Mutating a minibinder against single-stranded DNA-binding protein

The starting design was a 71-residue minibinder with five helices, and its target was single-stranded DNA-binding protein. All structures and binding effects described here were computed, and none was measured.

Target sequence: MNNVQLIGNLARAVELRELGGNKVVGKTLLAVSRMHKGTRTGTDWIPVTLWDKQAQAAARYLEKGSRVAIQGRLHGDYVPVKGQAEGEPKRSRLVLEVIVDRITYLSAVKRPGEGPAGETAESKPAESGGRSGR

Starting design: NPPPTEDDFIRDFFEENPDALADWRQSGGDVDEFERLVEENGLDDANGFLSYMDWFREDEEFQATLRRYLQ

Here is the predicted structure of the unmutated complex.
């Protein structure tokens, strides 16, 4: 059994990348408050991955600070460490991330007139919600 | 009170590591140097942010946010 449920805020907007085969991946970081006896004592910064239409909608309608509820599964991978000095051994770090199965938008979305998962004619069919923004 | 964002991670990191801030400023605000400093000085929660940097390193918003700390 592999199930994760989180409520938190986007640390930044979802960034999209197109992969071959019409696949789209979106990544962001979810800020999850640690609570002790009703008081926030810190923040957990959770890597989050969305796929395809979910990723595109999240990139279109959510922004830095948007609040969401997610249900997904935990995934582990080894990611190379960047910026190593010449001559150092290549290093990897274990990254745990959440792969989103369901997402609920809990705050106002960034487009006028949106509801949950809503879209407008001006929003983005041609632009895929700002793919990576650059 | 405001919801935590990447701005808060960067602020908290530099507040807890003032020598890293000074070193990073002397590098001219190099994003690779920032990543190295977070890896060297960050706590366990920095791993999520470090993997995030691999995706967002060249993003203009991220770089603009980081560069606010040059002065």
């Amino acid at each position: 059994m592999n199930n994760v449920q989180l409520i938190g805020n986007l640390a930044r907007a979802v960034e999209l990348r197109e992969l071959g085969g019409n696949k789209v991946v979106g990544k962001t970081l979810l800020a999850v408050s640690r609570m002790h006896k009703g008081t926030r004592t810190g923040t957990d910064w959770i890597p989050v991955t969305l796929w395809d239409k979910q990723a595109q909608a999240a990139a279109r309608y959510l922004e830095k600070g948007s609040r969401v509820a997610i249900q997904g599964r935990l995934h582990g991978d080894y990611v190379p460490v960047k910026g190593q000095a010449e001559g150092e051994p290549k290093r990897s770090r274990l990254v745990l991330e959440v792969i989103v199965d369901r997402i609920t938008y809990l705050s106002a979305v960034k487009r006028p007139g949106e509801g949950p998962a809503g879209e407008t004619a001006e929003s983005k069919p041609a632009e895929s919600g700002g793919r990576s923004g650059r | 009170n405001p919801p935590p964002t990447e701005d808060d991670f960067i602020r908290d990191f530099f507040e807890e590591n003032p020598d890293a801030l000074a070193d990073w400023r002397q590098s001219g605000g190099d994003v690779d140097e920032f990543e190295r400093l977070v890896e060297e000085n960050g706590l366990d929660d920095a791993n999520g942010f470090l993997s995030y940097m691999d995706w967002f390193r060249e993003d203009e918003e991220f770089q603009a946010t980081l560069r606010r700390y040059l002065q």

The binder sat against the target's strands and adjoining loops. In helix 1, Glu6 made a backbone hydrogen bond with target Ala11, and Phe9 rested on target Trp45. Helix 4 laid Phe49, Tyr52, Trp55 and Phe56 across a surface that included target Val25, Lys27 and Leu29. Nearby, acidic binder residues paired with target Arg12, Lys64 and Arg93. Each design below mutated the incumbent, the best binder up to that point, and was compared with it.

1. Y52H replaced a helix 4 tyrosine that lay against target Leu29. With this mutation, the complex was predicted to form more readily. His52 kept that contact, reached target Lys27, Thr28 and Pro47, and hydrogen-bonded to the Thr28 backbone. The smaller polar ring may have fitted more closely against the strand. This design became the incumbent.

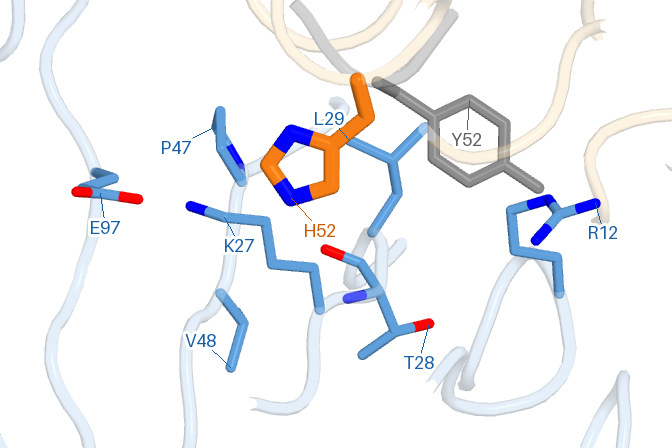
Y52H near target Lys27, Thr28, Leu29 and Pro47, with the old side chain gray, the new one orange and target residues blue. These views use one predicted model apiece and draw its polar contacts as dashes; only those that persist from model to model count as bonds in the text.

2. D23L/V31P/E40A changed one residue in helix 2 and two in helix 3, none in steady contact with the target. For this variant, predicted binding improved greatly. The new residues also stayed off the interface, although binder Pro4, Asp8 and Phe9 gained contacts with target Ala31, Trp45 and Leu29, respectively, and a few other contacts lapsed. A change in the binder's shape is possible, but the contacts did not explain the gain or single out a mutation. All three were carried forward.

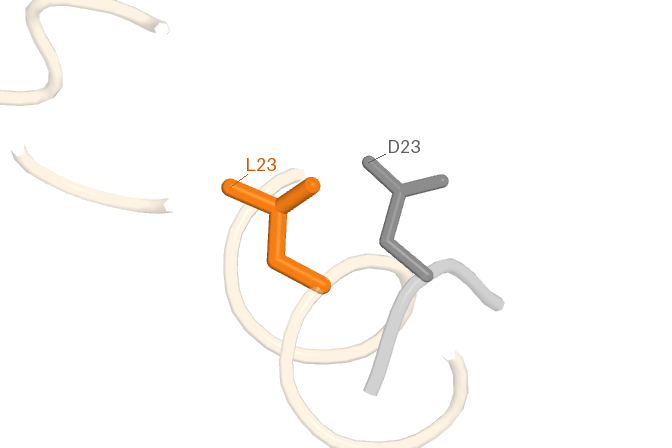
D23L, with the old binder overlaid on the new pose and no target residue near enough to draw.

3. S51Y/F56D/F62Y altered Ser51, which touched target Val95; Phe56, which covered target Arg12, Glu15 and Lys27; and Phe62, which grazed that arginine. The variant showed sharply reduced binding in the prediction. Tyr51 hydrogen-bonded to target Lys27 and Glu97, while Asp56 formed a salt bridge with target Arg12 but sat near the like-charged Glu15. Losing the ring at 56 may have outweighed the new bonds, though the mutations were not separated.

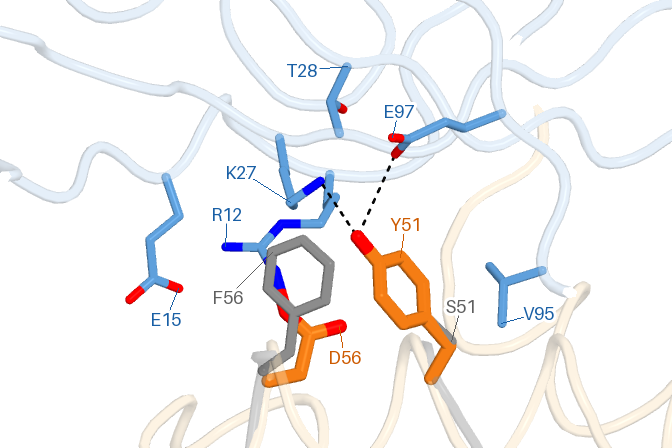
F56D and S51Y with target Arg12, Glu15, Lys27, Val95 and Glu97.

4. F9L removed the helix 1 ring that lay on target Leu29 and Trp45. Its computed effect on binding was strongly negative. Leu9 reached both residues, but binder Asp12 lost its hydrogen bond and packing with Trp45. Hydrophobicity alone seemed insufficient here: a broad, flat ring probably supported the arrangement around the tryptophan better than a branched chain.

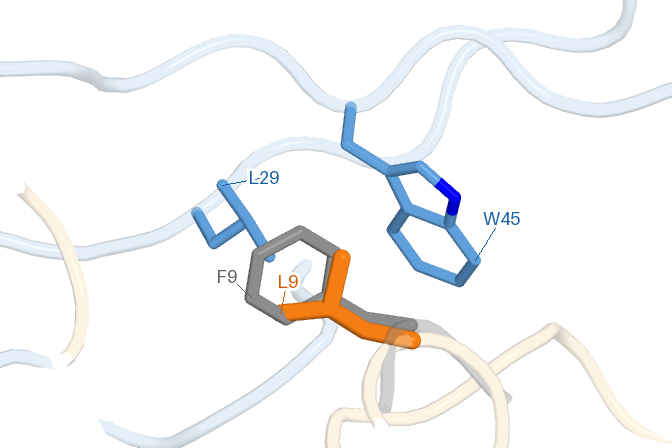
F9L beside target Leu29 and Trp45.

5. F9Y/E35R/T65D changed the same ring, along with Glu35 in helix 3, which touched target Lys82 and paired with Arg93, and Thr65, off the interface in helix 5. Modelled binding resembled that of the incumbent, which was retained. Tyr9 preserved the contacts with target Leu29 and Trp45, consistent with a need for an aromatic ring. Arg35 made no lasting contact, suggesting that the old salt bridge was dispensable.

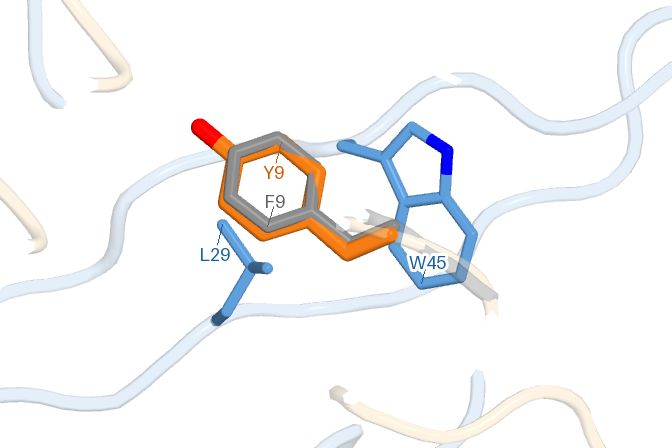
F9Y beside target Leu29 and Trp45.

6. D54R reversed the charge of a helix 4 aspartate paired with target Lys82. Predicted recognition of the target was about equal to the incumbent's, and the mutation was not kept. Arg54 hydrogen-bonded to the backbone of target Pro80 but approached the positive Lys82 and Arg93. Binder Asp32 took over the pairing with Lys82, which may have offset the cost.

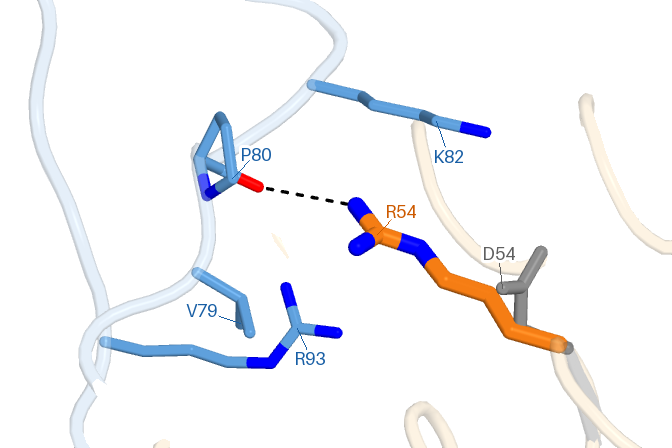
D54R with target Pro80, Lys82 and Arg93.

7. E39Q neutralized a helix 3 glutamate that rested on target Val81. With this change, the complex was expected to form about as readily, so the incumbent stayed. Gln39 touched target Val81 and Arg93, and binder Asn47 and Ser51 gained hydrogen bonds to that arginine. The negative charge appeared unnecessary, and the added bonds brought no clear benefit.

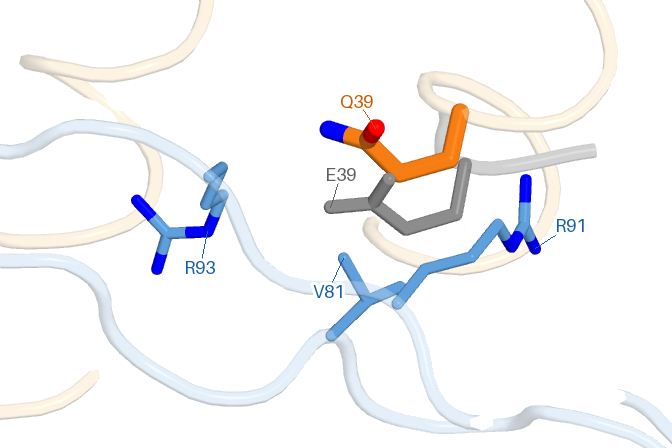
E39Q with target Val81, Arg91 and Arg93.

8. F9L/E35Y/S51K replaced Phe9, on target Leu29 and Trp45; Glu35, beside target Lys82 and Arg93; and Ser51, on target Val95. For this variant, computed binding deteriorated markedly. Lys51 gained a salt bridge with target Glu97, Tyr35 only brushed target Lys82, and binder Asp12 again let go of target Trp45. Given its effect alone, F9L was probably enough to account for the decline.

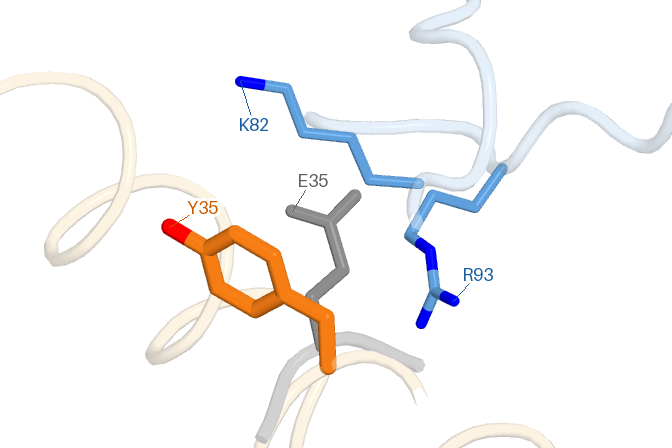
E35Y with target Lys82 and Arg93.

9. E39R/F56E/E61G changed Glu39, on target Val81; Phe56, over target Arg12, Glu15 and Lys27; and Glu61 in helix 5, paired with target Lys64. The variant showed much weaker predicted binding. Glu56 paired with target Arg12, but binder Asp59 lost its own bridge to that residue. Gly61 made no steady contact, and Arg39 approached the like-charged target Arg91. Any of these changes could have contributed.

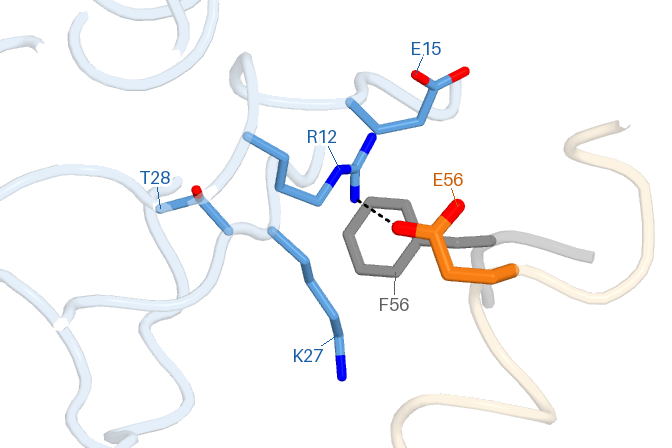
F56E with target Arg12, Glu15, Lys27 and Thr28.

10. D12E/D32E/E39I lengthened Asp12, which hydrogen-bonded to target Trp45, and Asp32, which skimmed target Lys82, and replaced Glu39 on target Val81. The modelled effect on binding was roughly neutral, and none was adopted. Glu12 kept the hydrogen bond, Glu32 settled against the lysine, and Ile39 still met the valine. Each replacement apparently did much the same job as its predecessor.

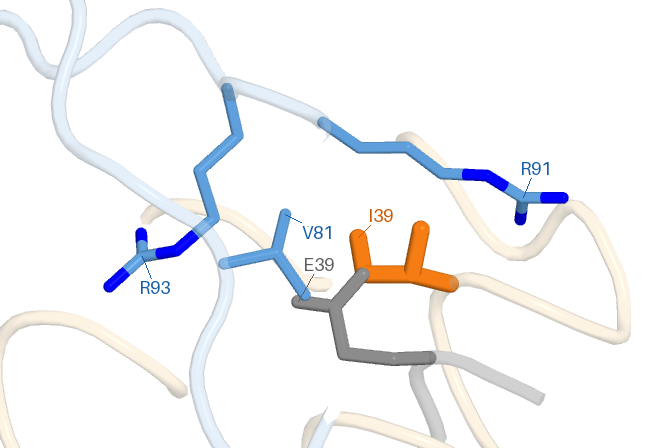
E39I with target Val81, Arg91 and Arg93.

11. D32E alone extended the helix 3 aspartate that skimmed target Lys82. Predicted binding was close to that of the incumbent, which remained in place. Glu32 held no steady contact, suggesting that the length of this peripheral acid mattered little.

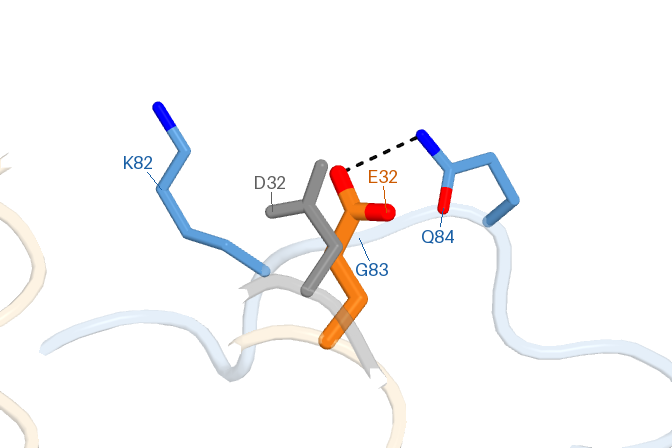
D32E with target Lys82, Gly83 and Gln84.

12. E6I/W55Y/E61F replaced Glu6 and Glu61, paired with target Arg12 and Lys64 respectively, and Trp55, which lay on target Arg17, Val25 and Lys27. Computed recognition of the target was far poorer than the incumbent's. Ile6 kept its backbone bond to target Ala11, but both salt bridges disappeared. Tyr55 shifted toward target Pro47, Val48 and Thr49, and binder Asp8 and Asp12 came away from target Trp45. Lost charge pairing and altered ring packing were both plausible causes.

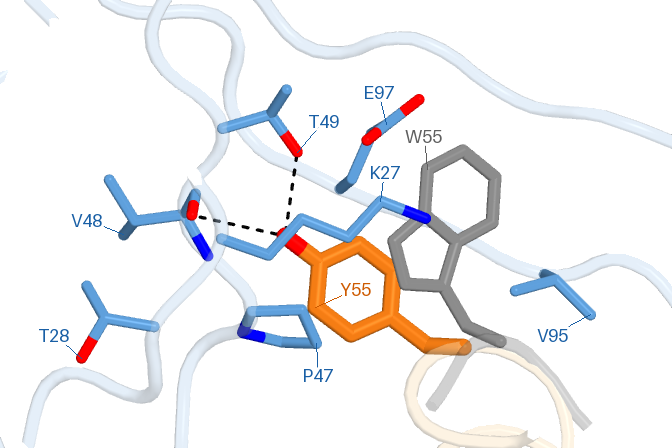
W55Y with target Lys27, Pro47, Val48, Thr49 and Glu97, the old binder overlaid on the new pose.

13. E6I/E39R/E61R removed glutamates that met target Arg12, Val81 and Lys64, respectively. With these mutations, the complex was predicted to form far less readily. The binder could not be placed reliably, so its new contacts were unknown. Trading acids for arginines near a basic surface might have caused repulsion.

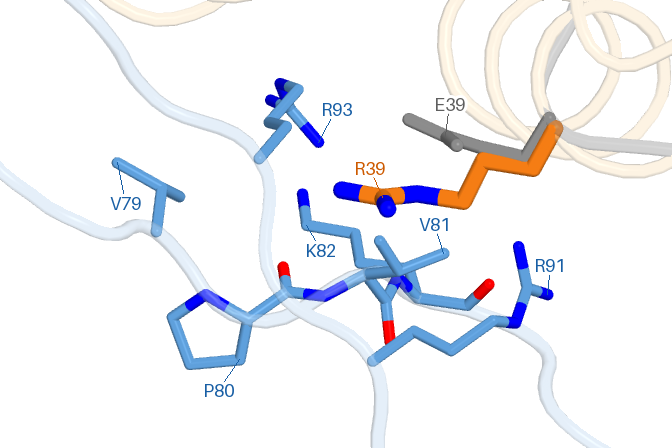
E39R with target Val81, Lys82, Arg91 and Arg93, the variant overlaid on the earlier design's pose.

14. F9Y/E35Q/Y69F changed Phe9, on target Leu29 and Trp45; Glu35, paired with target Arg93; and Tyr69, off the interface in helix 5. For this variant, predicted binding persisted essentially unchanged, and the incumbent stood. Tyr9 kept both contacts, while Gln35 only grazed target Lys82 and Arg93. Again, a ring at 9 seemed to matter more than an acid at 35.

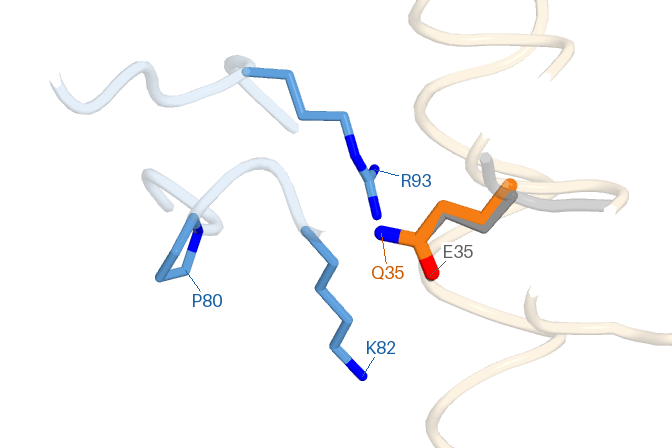
E35Q with target Pro80, Lys82 and Arg93.

15. E6Y/F56W/D59W put large aromatics in place of three residues around target Arg12: two acids that paired with it and a ring that leaned on it. The variant showed greatly reduced binding in the model. No trustworthy pose emerged to explain why, though lost salt bridges and crowding were both possible.

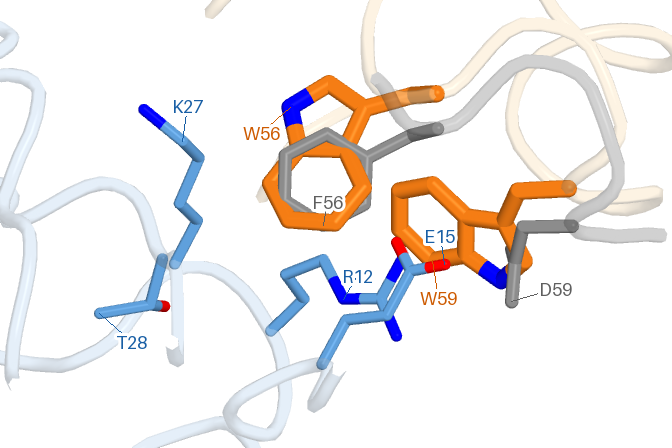
F56W and D59W with target Arg12, Glu15, Lys27 and Thr28.

16. F56E alone replaced the ring covering target Arg12, Glu15 and Lys27. Its predicted effect on binding was strongly negative. Glu56 paired with target Arg12, but lost Lys27 and sat near the negative Glu15, while binder Glu6 lost its bridge to the arginine. The added acid probably competed for a partner already served, and gave up packing against the nonpolar stems of these charged side chains.

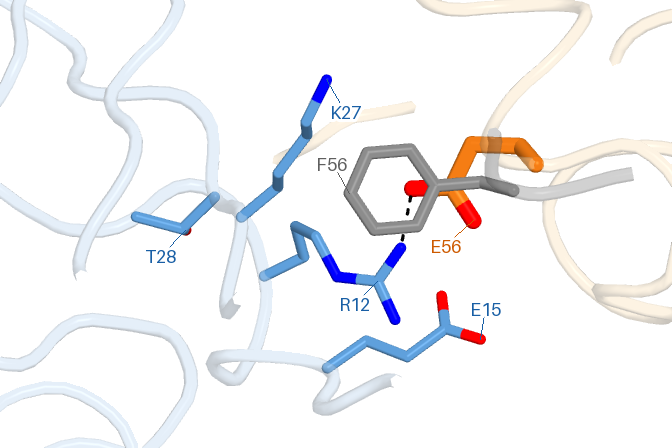
F56E beside target Arg12, Glu15, Lys27 and Thr28.

The best design overall was design 2, which carried D23L/V31P/E40A/Y52H. It was predicted to bind far better than the start, with a confidently modelled interface.

Final design: NPPPTEDDFIRDFFEENPDALALWRQSGGDPDEFERLVEANGLDDANGFLSHMDWFREDEEFQATLRRYLQ

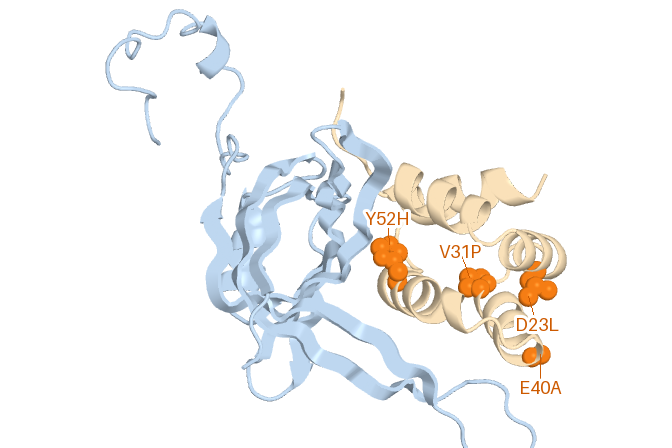
The final complex, with the target pale blue, the binder pale orange and side chains that differ from the start as orange spheres.

Against this target, the predictions favored aromatic packing bordered by acids. The clearest cases were binder position 9, where Phe or Tyr suited target Leu29 and Trp45, and position 56, where Phe covered target Arg12, Glu15 and Lys27. His was preferred to Tyr at 52, although only its contact with target Leu29 persisted in the final complex. Leu23, Pro31 and Ala40 helped as a group, from outside the interface.

The predictions also favored keeping binder Trp55, the acids Glu6 and Asp59 facing target Arg12, and Glu61 facing target Lys64, though these were only changed in combinations. Binder positions 32, 35, 39 and 54, near the target's Val81 and Lys82 loop, tolerated some variation without gain. The changes to avoid were leucine at 9, an acid at 56, and removing several of the acids that face target Arg12 and Lys64 at once.